Fitting an antibody to a charged helical surface

How does an antibody grip a surface crowded with charges? The helices at this site display arginines and a lysine close to acidic side chains, with glycines leaving shallow gaps between them. A binder must repay the cost of stripping water from those charges, while finding nonpolar surface to cover, including the hydrocarbon stems of the long side chains.

Our target is a Coprothermobacter protein annotated simply as a conserved protein, possibly just one domain of it: MDSTKDRVLKNLRRIDGQIRGIESMISEGRSCSEILYQIVAAREALKRVGVEIAKQHICQRTSEGEDMEQEIEKIIKIIASLS

We start from this antibody Fv: VH: QVQLVQSGAEVKKPGSSVKVSCKASGGKSNVPSVGWVRQAPGQGLEWVGSVATFFGRTNYARKFQGRVTITADKSSNIAYMELTSLRFEDTAVYYCARETYYPSRSDPDLWLTVLEVWGQGTTVTVSS VL: QSALTQPPSASGSPGQSVTISCTGTYNDDDDDFYVSWYQQHAGKVPKLMIFENTQRHSGVPDRFSGSKSGNTASLTVSGLQAEDEADYYCSSYLIYDHIIVFGGGTKLTVL

Structure prediction before any mutation:
Amino acid sequence: MDSTKDRVLKNLRRIDGQIRGIESMISEGRSCSEILYQIVAAREALKRVGVEIAKQHICQRTSEGEDMEQEIEKIIKIIASLS
Amino acid sequence: QVQLVQSGAEVKKPGSSVKVSCKASGGKSNVPSVGWVRQAPGQGLEWVGSVATFFGRTNYARKFQGRVTITADKSSNIAYMELTSLRFEDTAVYYCARETYYPSRSDPDLWLTVLEVWGQGTTVTVSS
Amino acid sequence: QSALTQPPSASGSPGQSVTISCTGTYNDDDDDFYVSWYQQHAGKVPKLMIFENTQRHSGVPDRFSGSKSGNTASLTVSGLQAEDEADYYCSSYLIYDHIIVFGGGTKLTVL
Repeated sequence: MDSTKDRVLKNLRRIDGQIRGIESMISEGRSCSEILYQIVAAREALKRVGVEIAKQHICQRTSEGEDMEQEIEKIIKIIASLS
Repeated sequence: QVQLVQSGAEVKKPGSSVKVSCKASGGKSNVPSVGWVRQAPGQGLEWVGSVATFFGRTNYARKFQGRVTITADKSSNIAYMELTSLRFEDTAVYYCARETYYPSRSDPDLWLTVLEVWGQGTTVTVSS
Repeated sequence: QSALTQPPSASGSPGQSVTISCTGTYNDDDDDFYVSWYQQHAGKVPKLMIFENTQRHSGVPDRFSGSKSGNTASLTVSGLQAEDEADYYCSSYLIYDHIIVFGGGTKLTVL
């Protein structure tokens, strides 16, 4: 899925920028709470990418006529662990 | 409050190399990223590359890839830009500047950067 | 998406307003076009004026304002003063490549 792959890759590059921002904040000696807030934001951004990948995987296999019941349960468990 | 002070003017022959230094000062002068911008006589600004001073991570403009090396000595707060295989068109003022990273107000997950504090510039003249 | 196009010159009389455009090639369906503006007086180092399209850097007079519409950013200098005569550069951070690009610059003349 080319458009979804492109969106996921762009979002990963944005998260790379967030990590660079966190590195910058640490180097500057910014406060602990400011840094931790941005770590949480980066985690949420990664979670959103993970959800997007999971949605696309399920959609692709369902349109190809596959029974996804066990795979969906596995993906739900993985996503729950990201919380 | 951070000040960036650069090394003095250089006159170089074609084919040689130049290494320009940029020292951050002003007390608590942690400069997390240093960018380099050049300006040829009568020309505009051109970004050369940058280094994250603590981690040593670099990014280079494609035009300079293979000829430029940007480094940082975090113990002394000095960044360096070395340009090799000099040509006449490399004659320029070379500025260092603090690359300041910040999260966008319109999209807080998006990080942007600006060149906030500038050094005084180092004139490099390539002449035979 | 790397080229930023500015007019090479602009002019105005004292007290007037002048707008300098900066047009990027942005062929992505992403809205990640953010422009900064730098002022450079002759023989001086550049100075950050505007960031994130509209935000004035500390100490910049409010007669300098920025805006963006689509892939065109604008710097407006109102109440033009003699000291505003300088070169003005737009710049963009290419987020996905982690590089900075500059426009060609606009020489602002105060008549």

Every structure and binding outcome here is a computed prediction, with no affinity measurement behind it. Binder residues carry H: or L: for the heavy or light chain, and target residues have no prefix. Numbering runs sequentially along each chain, without an antibody scheme. Each variant is built on, and compared with, the best design so far, which we call the template.

Variant 1. We begin with H:F54L in CDR-H2, where the phenylalanine grazes S27, and H:P103Q in CDR-H3, where the proline has no lasting contact. The modelled interface improves, and this becomes the template. H:L54 rests against E23, and H:Q103 hydrogen-bonds to Q38. Both positions now engage the target, so either could be responsible.

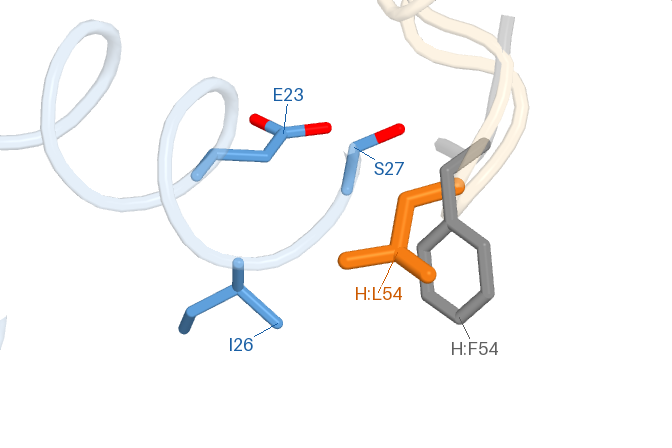
H:F54L near E23, I26 and S27, with the old side chain gray, the new one orange and target residues blue. Throughout, dashed lines are the polar contacts of just the one model drawn; some don't hold up in repeat predictions, and the text doesn't count them.

Variant 2. H:R57S shortens a CDR-H2 arginine that pairs with E23 and lies against R20, despite their like charges. L:Y96D replaces a CDR-L3 tyrosine leaning on K10 and R13. The pair is predicted to be harmful, and we keep the template. No reliable binding geometry emerges. An aspartate looks attractive beside basic residues, but it may not compensate for the lost ring and salt bridge.

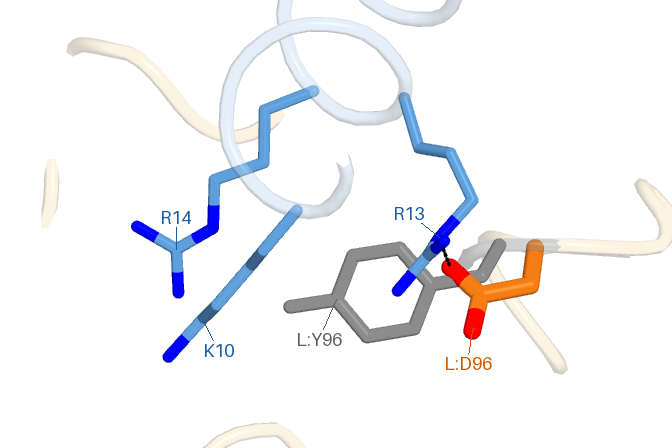
L:Y96D beside K10, R13 and R14.

Variant 3. Next come H:A52K, at a CDR-H2 alanine just brushing E23, and two CDR-H3 mutations: H:Q103H at the partner of Q38, and H:D109Y at the aspartate paired with R48. Binding is predicted to be far weaker, so all are dropped. The antibody cannot be placed with confidence. Tyrosine cannot supply the negative charge facing R48, and lysine may crowd a small site, though these are only inferences.

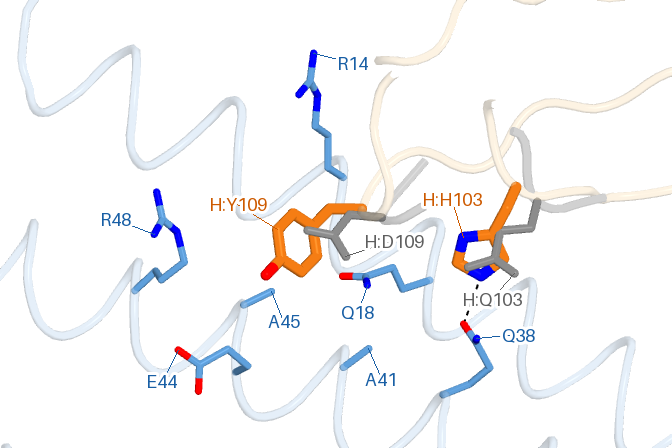
H:D109Y and H:Q103H, with R14, Q18, Q38 and R48 among the target residues.

Variant 4. H:V31W enlarges a CDR-H1 valine that skims S27, H:D107F removes a CDR-H3 salt bridge to R14, and L:Y96R replaces the ring against K10 and R13. The modelled interface deteriorates, and the template stays. Neither new aromatic finds a steady partner, and H:N59 loses its hydrogen bond to R20. L:R96 lies against R13, positive beside positive. Removing an acid and adding a base probably suits this basic patch poorly.

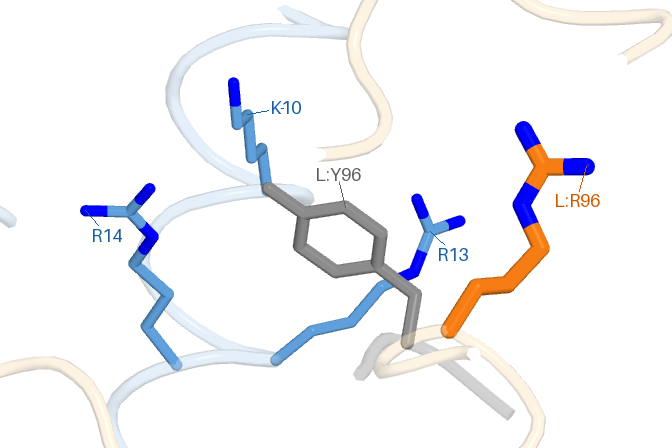
L:Y96R beside K10, R13 and R14.

Variant 5. H:P32A trims a CDR-H1 proline touching S24 and E28, H:A52G removes the methyl group near E23, and L:Y96E puts an acid where tyrosine meets K10 and R13. This variant is predicted to bind more weakly and is set aside. L:E96 does form a salt bridge with R13, and others appear elsewhere, but it leaves K10. H:A32 reaches only S24, and H:G52 has no steady contact. Extra charge pairs may not repay lost packing and looser loops.

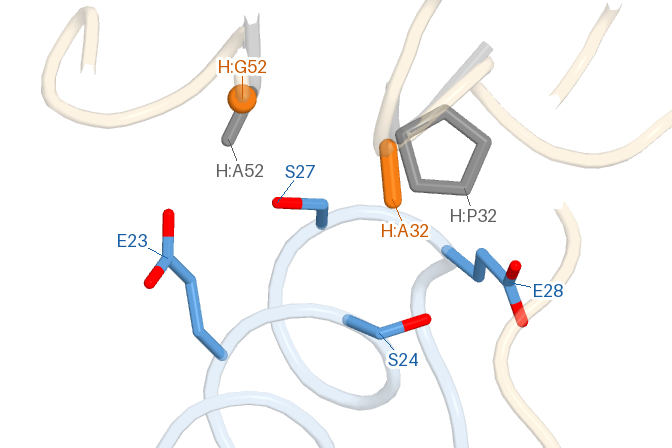
H:P32A and H:A52G near E23, S24, S27 and E28.

Variant 6. H:L54F restores phenylalanine where leucine meets E23, H:Y101R replaces a CDR-H3 ring lying against R20, and L:Y96L makes the neighbour of K10 and R13 aliphatic. Together they are predicted to be harmful, leaving the template unchanged. The complex has no dependable arrangement to inspect. Repulsion between H:R101 and R20 is plausible, so we cannot judge the light-chain leucine on its own.

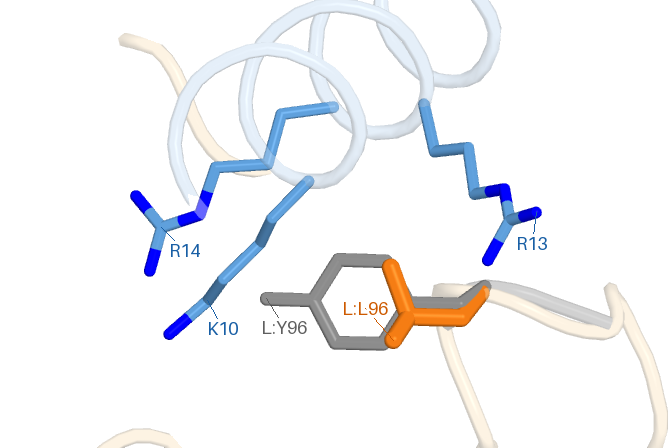
L:Y96L beside K10, R13 and R14.

Variant 7. H:D109W and H:L110W put adjacent tryptophans in CDR-H3, replacing the acid paired with R48 and the leucine against R14. The modelled interface deteriorates sharply, and neither is kept. The antibody's position is again uncertain. With H:W111 next door, this run of bulky rings may be too much to accommodate, and the charge pair is sacrificed too.

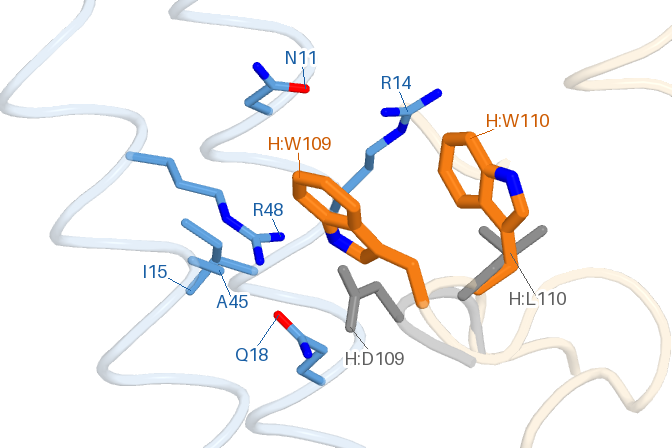
H:D109W and H:L110W, with R14, Q18 and R48 among the surrounding residues.

Variant 8. H:R57S removes the arginine beside R20 and E23, H:D109N neutralizes the partner of R48, and L:D29Y changes a CDR-L1 aspartate with no regular contact. Predicted binding is weaker, so we retain the template. H:S57 loses touch with the target, and H:N109 only grazes R14, Q18 and A41. L:Y29 reaches D6 and H:W111 gains a hydrogen bond to Q38, but these apparently cannot replace the salt bridges.

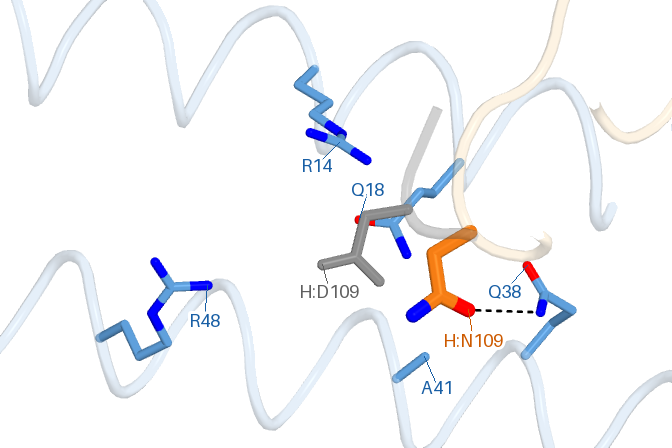
H:D109N near R14, Q18, A41 and R48.

Variant 9. H:Y101W enlarges the ring against R20. In CDR-L3, L:Y96M replaces the tyrosine on K10 and R13, and L:H98Q replaces a histidine that touches R20 and hydrogen-bonds to D16. The variant is predicted to bind more tightly and becomes the template. H:W101 stays against R20. L:M96 covers L9, K10 and R13, with a backbone hydrogen bond to R13, while L:Q98 hydrogen-bonds to both R13 and D16. Elsewhere, H:R57 switches from E23 to D16 and L:D29 pairs with K10, although H:N59 and H:Q103 lose their hydrogen bonds. Flexible methionine plausibly follows the long basic stems, and glutamine's amide can both donate and accept, but the credit cannot be divided.

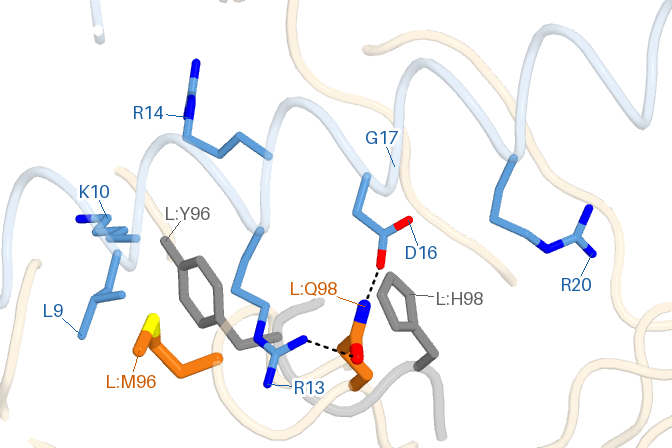
L:Y96M and L:H98Q, with L9, K10, R13, D16 and R20 among the target residues.

Variant 10. In CDR-H1, H:S29H and H:S33F enlarge serines that respectively touch E28 and skim R20. In CDR-H2, H:F55L replaces a ring against E23. The modelled interface improves, and we carry all three forward. H:H29 keeps the E28 contact and adds a hydrogen bond to its backbone. H:F33 spreads across R20, E23 and S24, and H:L55 still meets E23, though H:A52 and H:L54 lose contacts. The larger CDR-H1 side chains probably fill space that the serines leave open.

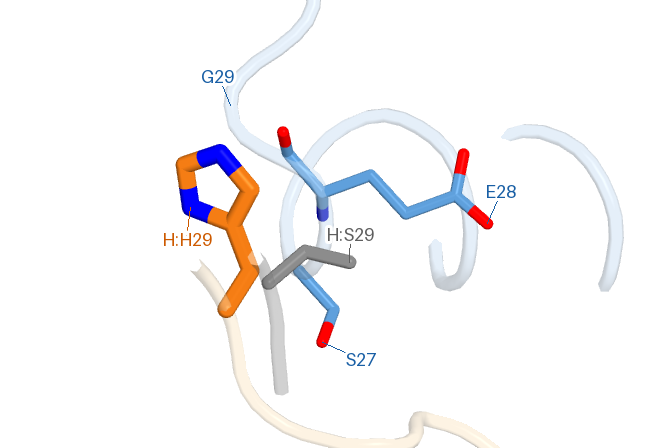
H:S29H beside S27, E28 and G29.

Variant 11. H:D109E lengthens the acid paired with R48, H:L110Y puts a ring where leucine meets R14, and L:Y93F removes a hydroxyl from a CDR-L3 residue grazing R20. These conservative-looking changes are predicted to be harmful and are discarded. The R48 and R14 contacts survive, but L:F93 has no stable partner. L:M96 stops lying against R13, and L:Q98 trades its bonds to R13 and D16 for one to R20. The cost may lie in this rearrangement of CDR-L3.

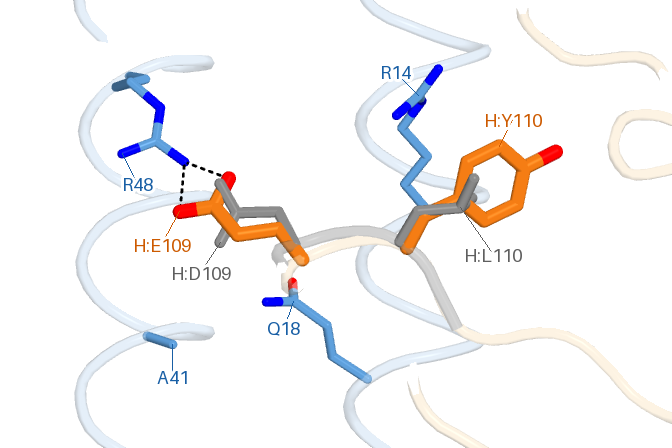
H:D109E and H:L110Y near R14, Q18, A41 and R48.

Variant 12. H:P32F replaces the proline now against S24 and S27, H:F33Y adds a hydroxyl to the ring spanning R20, E23 and S24, and H:L55M changes the leucine on E23. Weaker binding is predicted, and the template stands. H:Y33 keeps R20 and hydrogen-bonds to E23, but H:F32 and H:M55 disengage, and L:Q98 loses its bond to R13. The new hydrogen bond seems poor compensation for the packing given up.

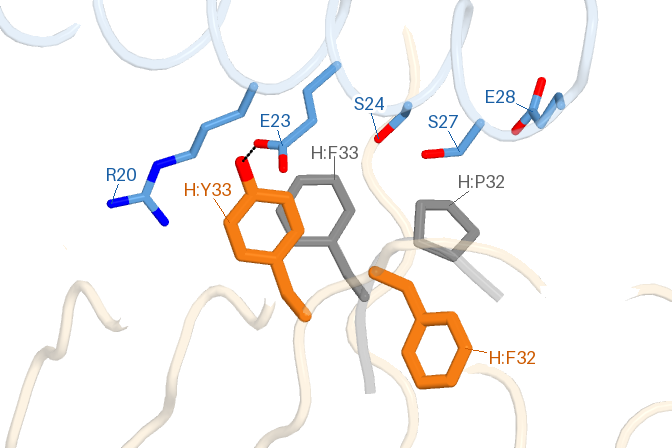
H:F33Y and H:P32F near R20, E23, S24 and S27.

Variant 13. H:F33W enlarges that same ring over R20, E23 and S24, H:D107E lengthens the partner of R14, and H:D109N neutralizes the partner of R48. The modelled interface deteriorates, so none is adopted. H:W33 touches R20 and hydrogen-bonds to S24, and H:E107 preserves its salt bridge. H:N109 makes only glancing contacts, and H:W101 leaves G17. Losing the R48 pairing is a likely contributor, though it is not isolated.

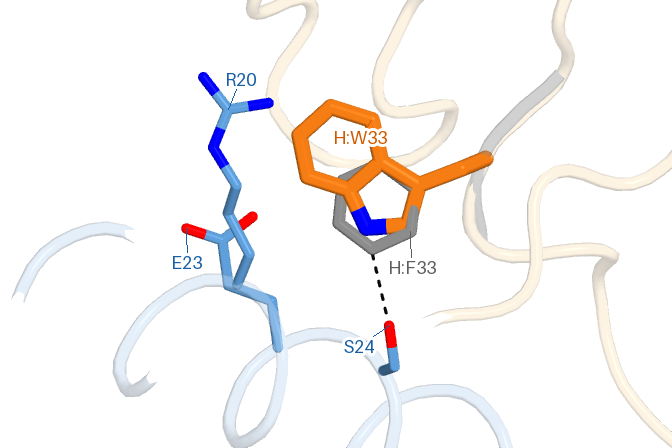
H:F33W beside R20, E23 and S24.

Variant 14. H:P32A trims the proline on S24 and S27, H:W101F shrinks the ring over G17 and R20, and L:Q98H restores histidine where glutamine bridges R13 and D16. This variant is predicted to bind much more weakly, and we keep the template. H:A32 makes only faint contact, H:F101 misses G17, and L:H98 holds D16 and touches R20 but releases R13. H:H29 also loses E28, and L:D32 its salt bridge to R14. Despite some CDR-H2 gains, the grip appears to loosen across several loops.

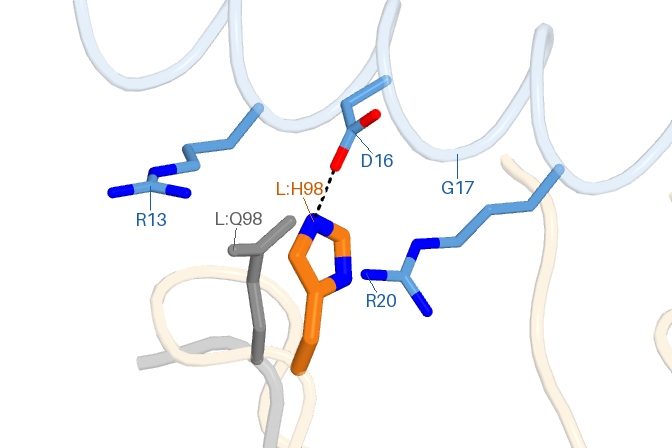
L:Q98H near R13, D16, G17 and R20.

Variant 15. H:N59S shortens a CDR-H2 asparagine that hydrogen-bonds to R20 in this template, H:D109F replaces the acid facing R48, and L:M96Q makes the side chain over L9, K10 and R13 polar. The combination is predicted to be harmful and goes no further. H:S59 falls out of contact, and H:F109 lies against Q18, A41 and R48 without a charge to offer. L:Q96 retains only the backbone hydrogen bond, suggesting that methionine's nonpolar character matters as well as its length.

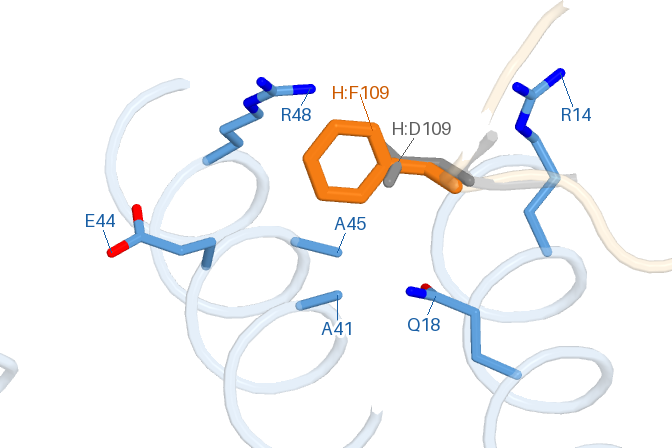
H:D109F, with Q18, A41 and R48 among its neighbours.

Variant 16. H:N30K changes a CDR-H1 asparagine with a backbone hydrogen bond to S27, H:P32I replaces the proline on S24 and S27, and L:I95W enlarges a CDR-L3 isoleucine against R13. The modelled interface deteriorates, and the template remains. H:K30 merely brushes S27, H:I32 shifts to E23 and S27, and L:W95 covers R13 and R14. Hydrogen bonds appear at Q18 and Q38, but E28 loses its bond to H:H29 and its salt bridge to H:R98. A reshaped CDR-H1 may be responsible.

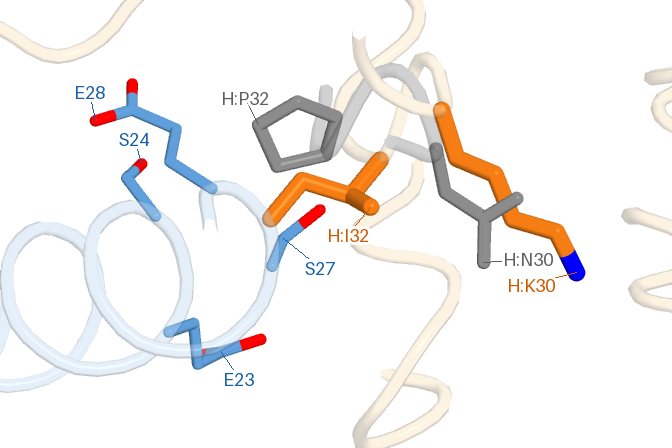
H:P32I and H:N30K near E23, S24, S27 and E28.

The best design overall is variant 10, which inherits the mutations of variants 1 and 9: VH: QVQLVQSGAEVKKPGSSVKVSCKASGGKHNVPFVGWVRQAPGQGLEWVGSVATLLGRTNYARKFQGRVTITADKSSNIAYMELTSLRFEDTAVYYCARETWYQSRSDPDLWLTVLEVWGQGTTVTVSS VL: QSALTQPPSASGSPGQSVTISCTGTYNDDDDDFYVSWYQQHAGKVPKLMIFENTQRHSGVPDRFSGSKSGNTASLTVSGLQAEDEADYYCSSYLIMDQIIVFGGGTKLTVL

It is predicted to bind far more tightly than the starting antibody, although confidence in its modelled interface is moderate.

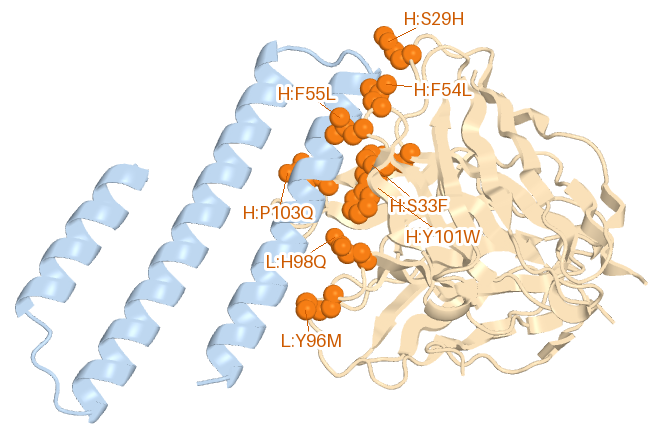
The final complex, with the target pale blue, the binder pale orange and side chains that differ from the start as orange spheres.

What does this target want? Since the mutations come in groups, each preference is an inference. The predictions favor acids facing the basic residues: L:D29 and L:D32 at K10, L:D32 and H:D107 at R14, and H:D109 at R48. H:R57 and H:R98 answer the acidic D16 and E28.

Between these pairs, the predictions favor well-fitted nonpolar cover: H:W111 and H:W101 over the glycine-bearing stretch, H:F33 across R20, E23 and S24, leucines at H:55 and H:110, and flexible L:M96 along L9, K10 and R13. Hydrogen bonds from L:Q98, H:N59, H:H29 and H:N30 complete the fit, with H:P32 probably holding CDR-H1 in shape.

They disfavor removing the charge at H:57 or H:109, replacing H:P32, putting a charged or polar side chain at L:96, and crowding the region around H:109 and H:110 with rings. Above all, they favor covering the stems of the target's charged residues while keeping partners for their tips.